Target, a nuclear transport factor 2 family protein from Actinomycetes: MANENVIRSFYKARSDGDTKTLHALLAPDVRWHEPGNEDYSGTHQGRETVLKLLDDLKQATNGTFTLEPTAFLTTDEHVVAKIRWSASRGETHVRGNEIAIYRLTSAKIAEAWFHVDGYDPKALSEVFSLP

Starting design, a minibinder of 70 residues: MSEKEEEKIELLDALAEVLRSIERKNPSPGDPEVRLPRRILRRAAQKLMKNVSEETFRRKRRRFERILRR

Modelled complex:
Amino acid sequence: MANENVIRSFYKARSDGDTKTLHALLAPDVRWHEPGNEDYSGTHQGRETVLKLLDDLKQATNGTFTLEPTAFLTTDEHVVAKIRWSASRGETHVRGNEIAIYRLTSAKIAEAWFHVDGYDPKALSEVFSLP
Amino acid sequence: MSEKEEEKIELLDALAEVLRSIERKNPSPGDPEVRLPRRILRRAAQKLMKNVSEETFRRKRRRFERILRR
Repeated sequence: MANENVIRSFYKARSDGDTKTLHALLAPDVRWHEPGNEDYSGTHQGRETVLKLLDDLKQATNGTFTLEPTAFLTTDEHVVAKIRWSASRGETHVRGNEIAIYRLTSAKIAEAWFHVDGYDPKALSEVFSLP
Repeated sequence: MSEKEEEKIELLDALAEVLRSIERKNPSPGDPEVRLPRRILRRAAQKLMKNVSEETFRRKRRRFERILRR
């Protein structure tokens, strides 16, 4: 229950652009595993690196990258969330679903994994293309 | 059906799809990017199946028995 509220707050902070809250909810040594073969894919180590990643993804989409959690489950130190997401860049639009797994330690996110589905791969690469 | 029960059903269906997707990719058994998330997702599905209504359990049990056998 308490860990679920951390994750709900994290998504609200992402939606609000509340970097102070994002910083407070990430462990200093967080490991963040982005799937796939995109420029942002791979393991991002450390709170500052993850904050930069999240900001880069928001900026790449001109602030349109949104994530709407629709279900949560807490088991031991993990929270599993189902998220509906969408983003745009110019005339290109992409949307999809993901399952996120968060491991929490002391009410902070210590590790995260993602499984993304239901999206157009060409649109994804175009929308989230980093400079 | 309550909004909470609908959330549980949506999550079960999503967990099943992710677990099937992992299986279709036929990853190496010890792959660290797959082994831990798969175990966590299976435990999540087991816990959720224990917390759904009797009706939901009956409807979903065969799908998850197959997925959780490995």

The site lay almost entirely on the target's β-strands, where the hydrophobic Ala71, Leu73, Val80, Ile99, Ile101 and Trp113 were joined by polar residues such as His78, Lys82 and His115. From helix 1 of the starting design, Leu11, Ala14 and Val18 rested against this surface, while helix 2 contributed Leu36, Pro37, Ile40, Leu41, Lys47 and Leu48. No binding measurements lie behind this account, and every structure and outcome is a prediction. Each mutant was made from the best design so far and compared with it.

The R35A mutant ranked higher than the starting design. Neither arginine nor alanine at this position in helix 2 kept up any contact with the target, so the interface offered no explanation. Alanine favors helices, and the substitution removed one charge from an arginine-rich stretch, so the benefit may have arisen within the binder. R35A was carried forward.

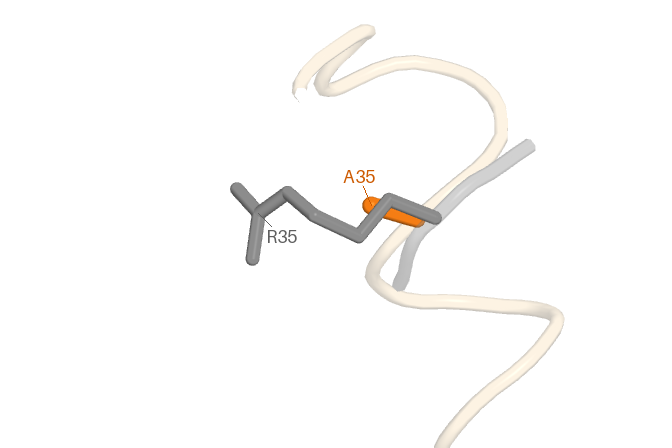
The R35A substitution, with no target residue near enough to draw; close-ups show old side chains in gray, new ones in orange and target residues in blue. Dashes in these pictures mark polar contacts in a single prediction; some don't hold up in repeat predictions, and the text doesn't count them.

With E10N, predicted affinity was much lower. Glu10 in helix 1 had only grazed the target's Lys82, and asparagine did the same. The loss of a negative charge near that lysine could have mattered, since electrostatic attraction does not require close packing, but the contacts alone did not account for so large an effect.

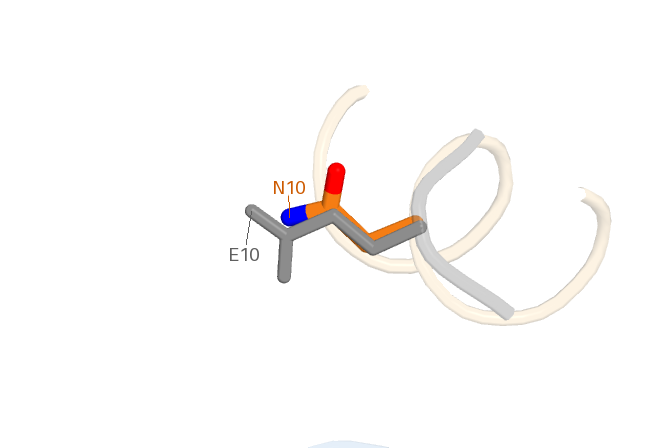
The E10N substitution, with no target residue near enough to draw.

L11I weakened the modelled interaction. Leu11 in helix 1 had rested on the target's Ala71, and isoleucine reached Phe72 and Leu73 as well. The binder's Glu10 also gained a hydrogen bond to Thr70 and a salt bridge with Lys82, but its Lys47 lost a hydrogen bond to the backbone of Thr74. The β-branched side chain may have shifted the way the helices sat on the sheet, at a cost the added contacts did not repay.

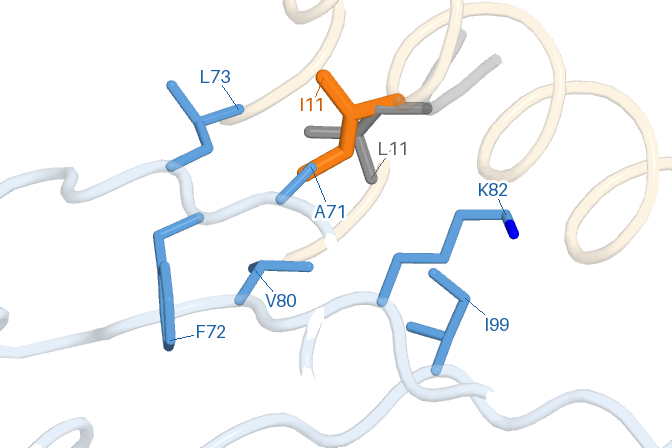
The L11I substitution beside target residues Ala71, Phe72 and Leu73.

The A14W substitution was predicted to be highly damaging. Ala14 in helix 1 had fitted against the target's Lys82 and Ile99, and tryptophan extended to Glu98 too. Elsewhere, the binder's Leu11 met Leu73 and its Ser21 formed hydrogen bonds with His115 and Asp117, while Leu15 left Ile99 and Lys47 again lost its bond to Thr74. Such widespread rearrangement suggested that the indole ring was too bulky for a place where the helix lay close to the sheet.

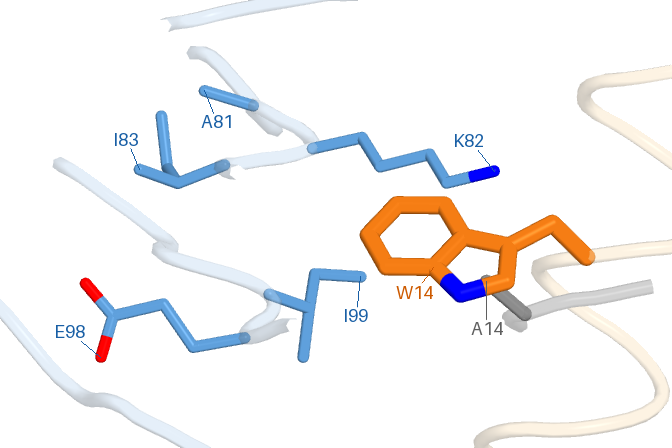
The A14W substitution among target residues including Lys82, Glu98 and Ile99.

The L41D mutant was far less likely to bind, by the model. Leu41 in helix 2 had covered the target's Val80 and Ile101, whereas with aspartate the binder could not be placed reliably. A carboxylate on this hydrophobic patch would have to shed its water with little compensation, which probably compounded the loss of leucine's packing.

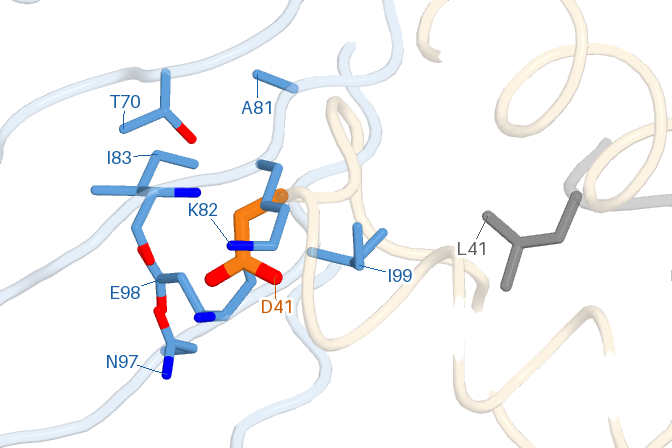
The L41D mutant laid onto the earlier design's pose, with target residues including Lys82 and Ile99.

A44M also ranked far lower. Ala44, roughly a turn further along helix 2, had made only light contact with the target's Leu73 and Val80, and the methionine mutant yielded no dependable model of the complex. Methionine suits hydrophobic neighbors chemically, so size was the likelier problem: the space above these residues may have had room for little more than a methyl group.

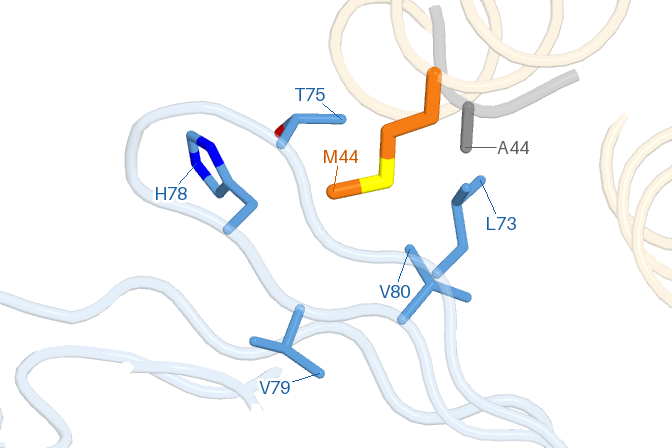
The A44M substitution near target residues Leu73, Thr75 and Val80.

For K47W, the modelled interaction became much weaker. Lys47 in helix 2 had donated a hydrogen bond to the backbone of the target's Thr74, which tryptophan exchanged for packing against Leu73. The binder's Leu11 came away from Ala71, although its Glu10 engaged Thr70 and Lys82. A rigid aromatic ring appeared to be a poor replacement for a flexible side chain able to bring an amino group to the target's backbone.

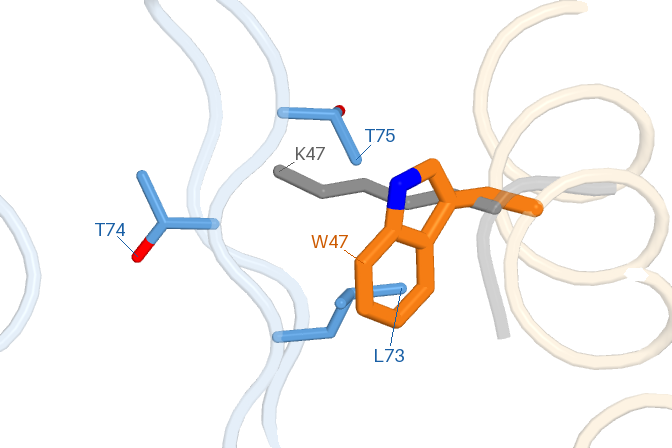
The K47W substitution alongside target residues Leu73, Thr74 and Thr75.

The double substitution V34L/P37S, in helix 2, was predicted to be advantageous. Val34 had had no lasting contact, and leucine just brushed the target's His115. Pro37 had rested on Trp113, whereas serine lay against His115 and formed a hydrogen bond with it. The binder's Leu41 additionally reached Ile99, and its Glu33 bonded to Trp113 while approaching the like-charged Glu111. The new bond to histidine and the removal of a proline from the helix were both plausible benefits, but the two substitutions were not tested separately. Both were carried forward alongside R35A.

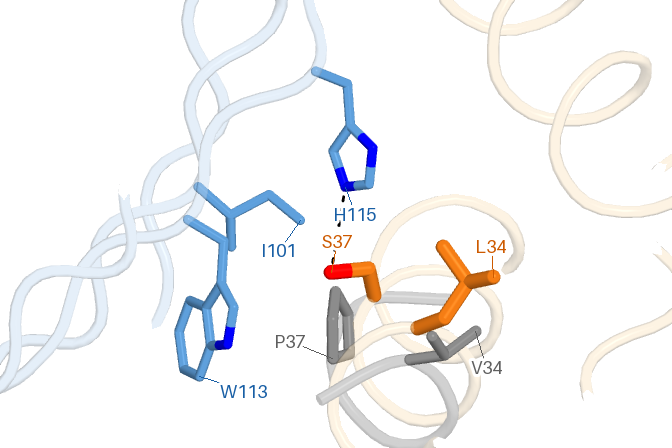
The V34L/P37S substitutions with target residues Ile101, Trp113 and His115.

Predicted affinity was far lower for E7W/L34I. Glu7 in helix 1 had skimmed the target's Thr70 and Ala71, as Leu34 had His115, but the mutant had no trustworthy placement on the target. Tryptophan may have crowded the edge of the site, or isoleucine may have suited helix 2 less well than leucine. The loss could not be assigned to either alone.

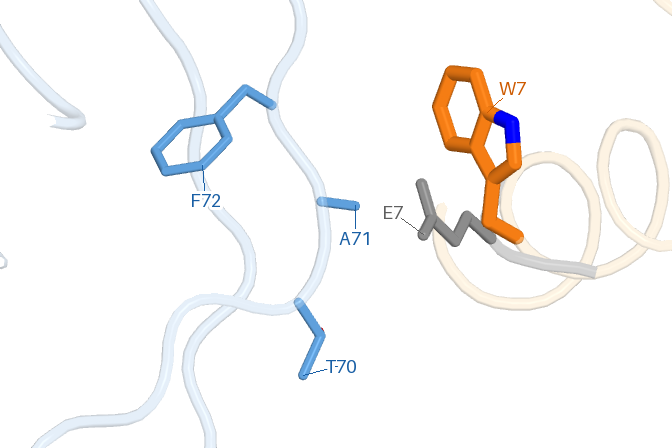
The E7W substitution of the E7W/L34I mutant, near target residues Thr70, Ala71 and Phe72.

E33A/L34R made binding much less likely in the model. Alanine relieved the close approach of the binder's Glu33 to the target's Glu111, but also gave up the hydrogen bond to Trp113. Arginine did not keep Leu34's slight contact with His115, and the binder's Leu41 lost touch with Ile99. This end of helix 2 seemed to have loosened its hold, though the share of each substitution was unclear.

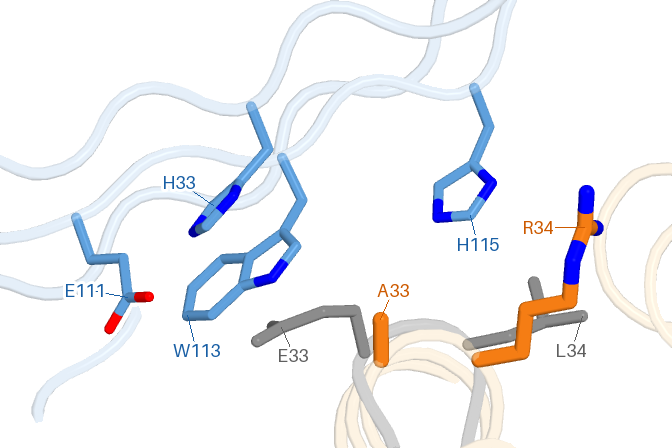
The E33A/L34R substitutions with target residues His33, Glu111, Trp113 and His115.

The P32Q mutant ranked lower than the best design so far. Position 32, near the beginning of helix 2, had no persistent contact with the target as either residue, leaving the result unexplained by the interface. Proline is often favorable in the first turn of a helix, and its rigidity may have helped to organize the exit from the preceding loop.

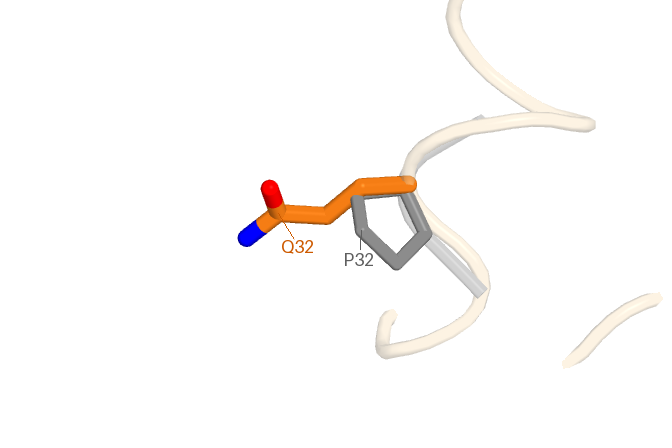
The P32Q substitution, with no target residue near enough to draw.

S37D was predicted to be severely damaging. Ser37 had packed against the target's His115 and shared a hydrogen bond with it, but no convincing complex emerged with aspartate. Although a carboxylate can accept a hydrogen bond from histidine, its charge was probably costly to bury so close to Ile101 and Trp113.

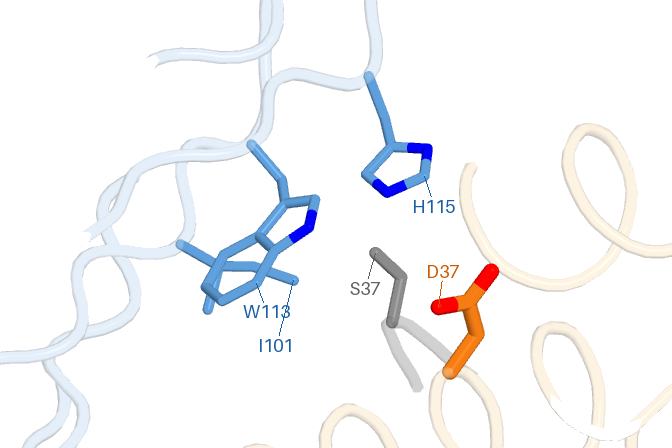
The S37D mutant laid onto the earlier design's pose, with target residues Ile101, Trp113 and His115.

Replacing glutamate in E10L weakened the modelled interaction greatly. Leucine, like Glu10 before it, made only marginal contact with the target's Lys82. A polar and a hydrophobic replacement had now both fared badly, and both were uncharged. This supported a role for the negative charge at position 10, although the unchanged contacts gave no direct evidence of it.

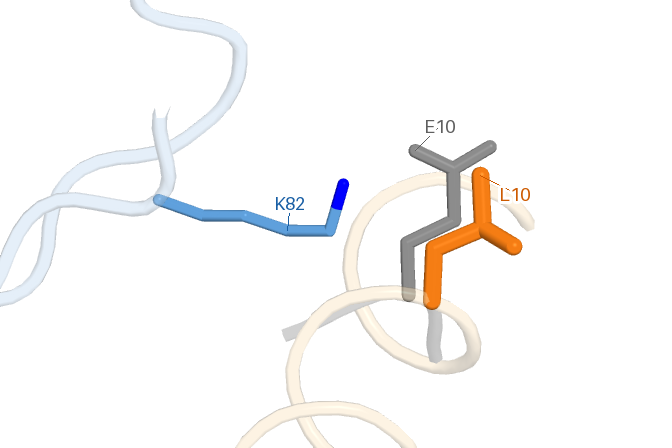
The E10L substitution next to the target's Lys82.

With K47A, predicted affinity was again much lower. Alanine could not make Lys47's hydrogen bond to the target's Thr74 backbone and scarcely reached Thr75, and the binder's Leu41 also lost its contact with Ile99. Since both a large and a small replacement had been poor, the lysine's bond or its charge probably mattered more than its volume.

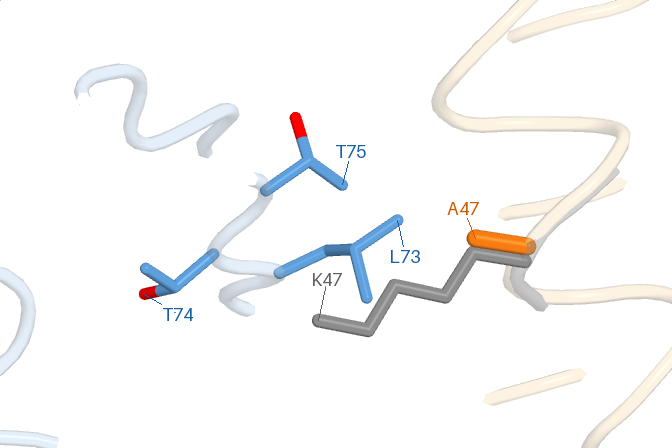
The K47A substitution alongside target residues Leu73, Thr74 and Thr75.

S37N strengthened the modelled interaction. Asparagine preserved serine's packing and hydrogen bond with the target's His115 and also lay against Ile101 and Trp113, although the binder's Leu41 no longer packed against Ile99. The amide appeared to fill the space more fully than serine while still pairing with the histidine. Asparagine and aspartate are nearly the same size, so their opposite outcomes pointed to a preference for a neutral group here. Asn37 was carried forward with Ala35 and Leu34.

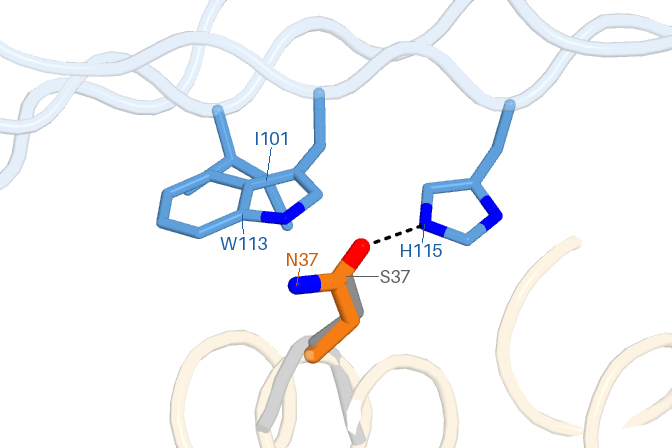
The S37N substitution with target residues Ile101, Trp113 and His115.

A14G/E33N was predicted to be tolerated, with little change in rank. Glycine reduced Ala14's packing on the target's Lys82 and Ile99 to a light touch. Asparagine removed the repulsion between the binder's Glu33 and the target's Glu111, and both packed against Trp113 and formed a hydrogen bond with it. The binder's Leu48 met Leu73, while its Glu17 came close to the like-charged Asp117. Gains and losses may have cancelled, or all may have been small. Neither substitution was kept.

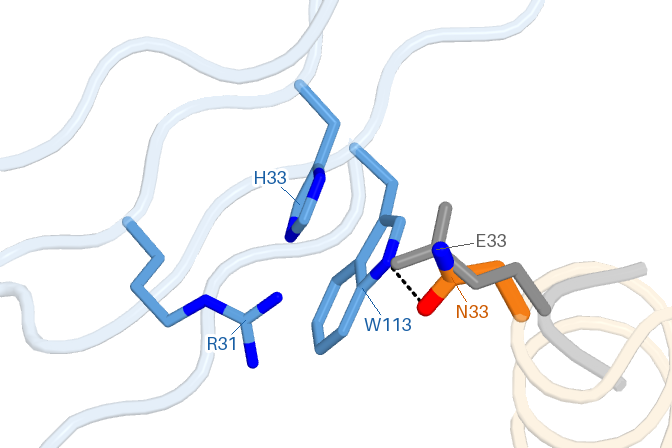
The E33N substitution of the A14G/E33N mutant, with target residues Arg31, His33 and Trp113.

The G30P/R38I mutant was less likely to bind, according to the model. Neither position 30, in the loop, nor position 38, in helix 2, held a steady contact with the target before or after the change. The binder even gained contacts, from Ser21 to Asp117, Glu33 to Trp113 and Leu48 to Leu73, so these did not explain the decline. Proline may have strained the loop, or isoleucine may have been less favorable in the helix.

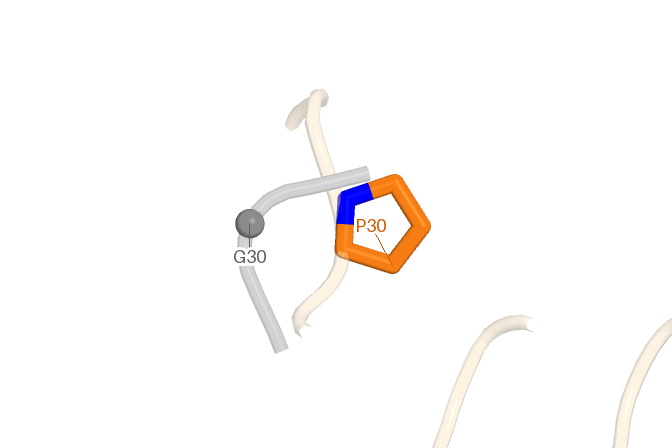
The G30P substitution of the G30P/R38I mutant, with no target residue near enough to draw.

E33N alone left predicted affinity essentially unchanged. Asparagine again replaced the proximity to the target's Glu111 with packing and a hydrogen bond at Trp113, but this apparently better chemistry brought no clear gain, and the substitution was not kept. Comparison with A14G/E33N further suggested that glycine at position 14 had cost little.

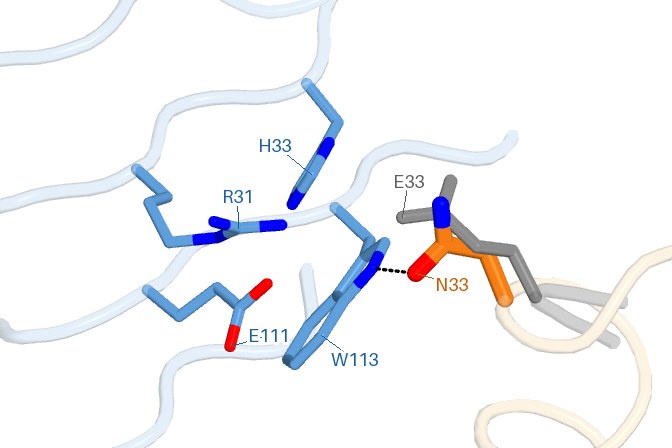
The E33N substitution with target residues Arg31, His33, Glu111 and Trp113.

The best design overall carried V34L/R35A/P37N. It ranked far higher than the starting design, and its interface was predicted with confidence.

Final design: MSEKEEEKIELLDALAEVLRSIERKNPSPGDPELALNRRILRRAAQKLMKNVSEETFRRKRRRFERILRR

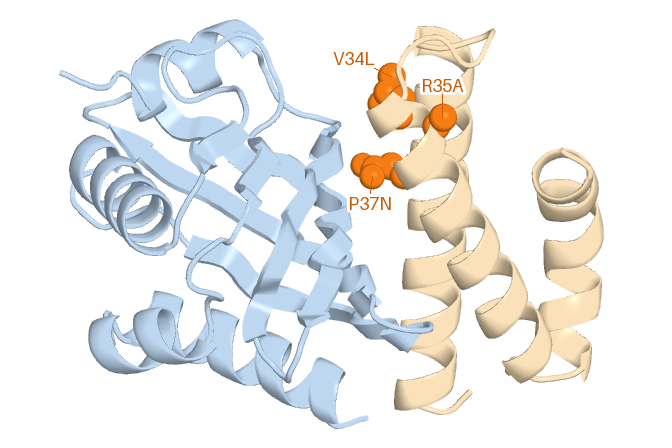
The whole final complex, with the target in pale blue, the binder in pale orange and the side chains that differ from the start as orange spheres.

Taken together, the predictions favored a hydrophobic face spread across both binder helices. In helix 1, Leu11 covered the target's Ala71, while Leu15, Val18 and Ile22 lay along Ile99 and His115. In helix 2, Leu36, Ile40 and Leu41 covered Trp113, His78, Ile101 and Val80. Positions 14 and 44 appeared to need small side chains, and leucine was preferred to isoleucine at position 11. Among polar groups, the model favored a neutral amide at position 37 to pair with the target's His115, a lysine at position 47 to reach the Thr74 backbone, and a glutamate at position 10 near Lys82. The binder's Arg43 also formed a salt bridge with Asp76, though its importance was not tested. Away from the interface, Pro32 and Ala35 were preferred to the alternatives tried. The predictions argued against aspartate at positions 37 and 41, against bulk where the helices lay close to the sheet, and against judging a substitution only by the contacts it added.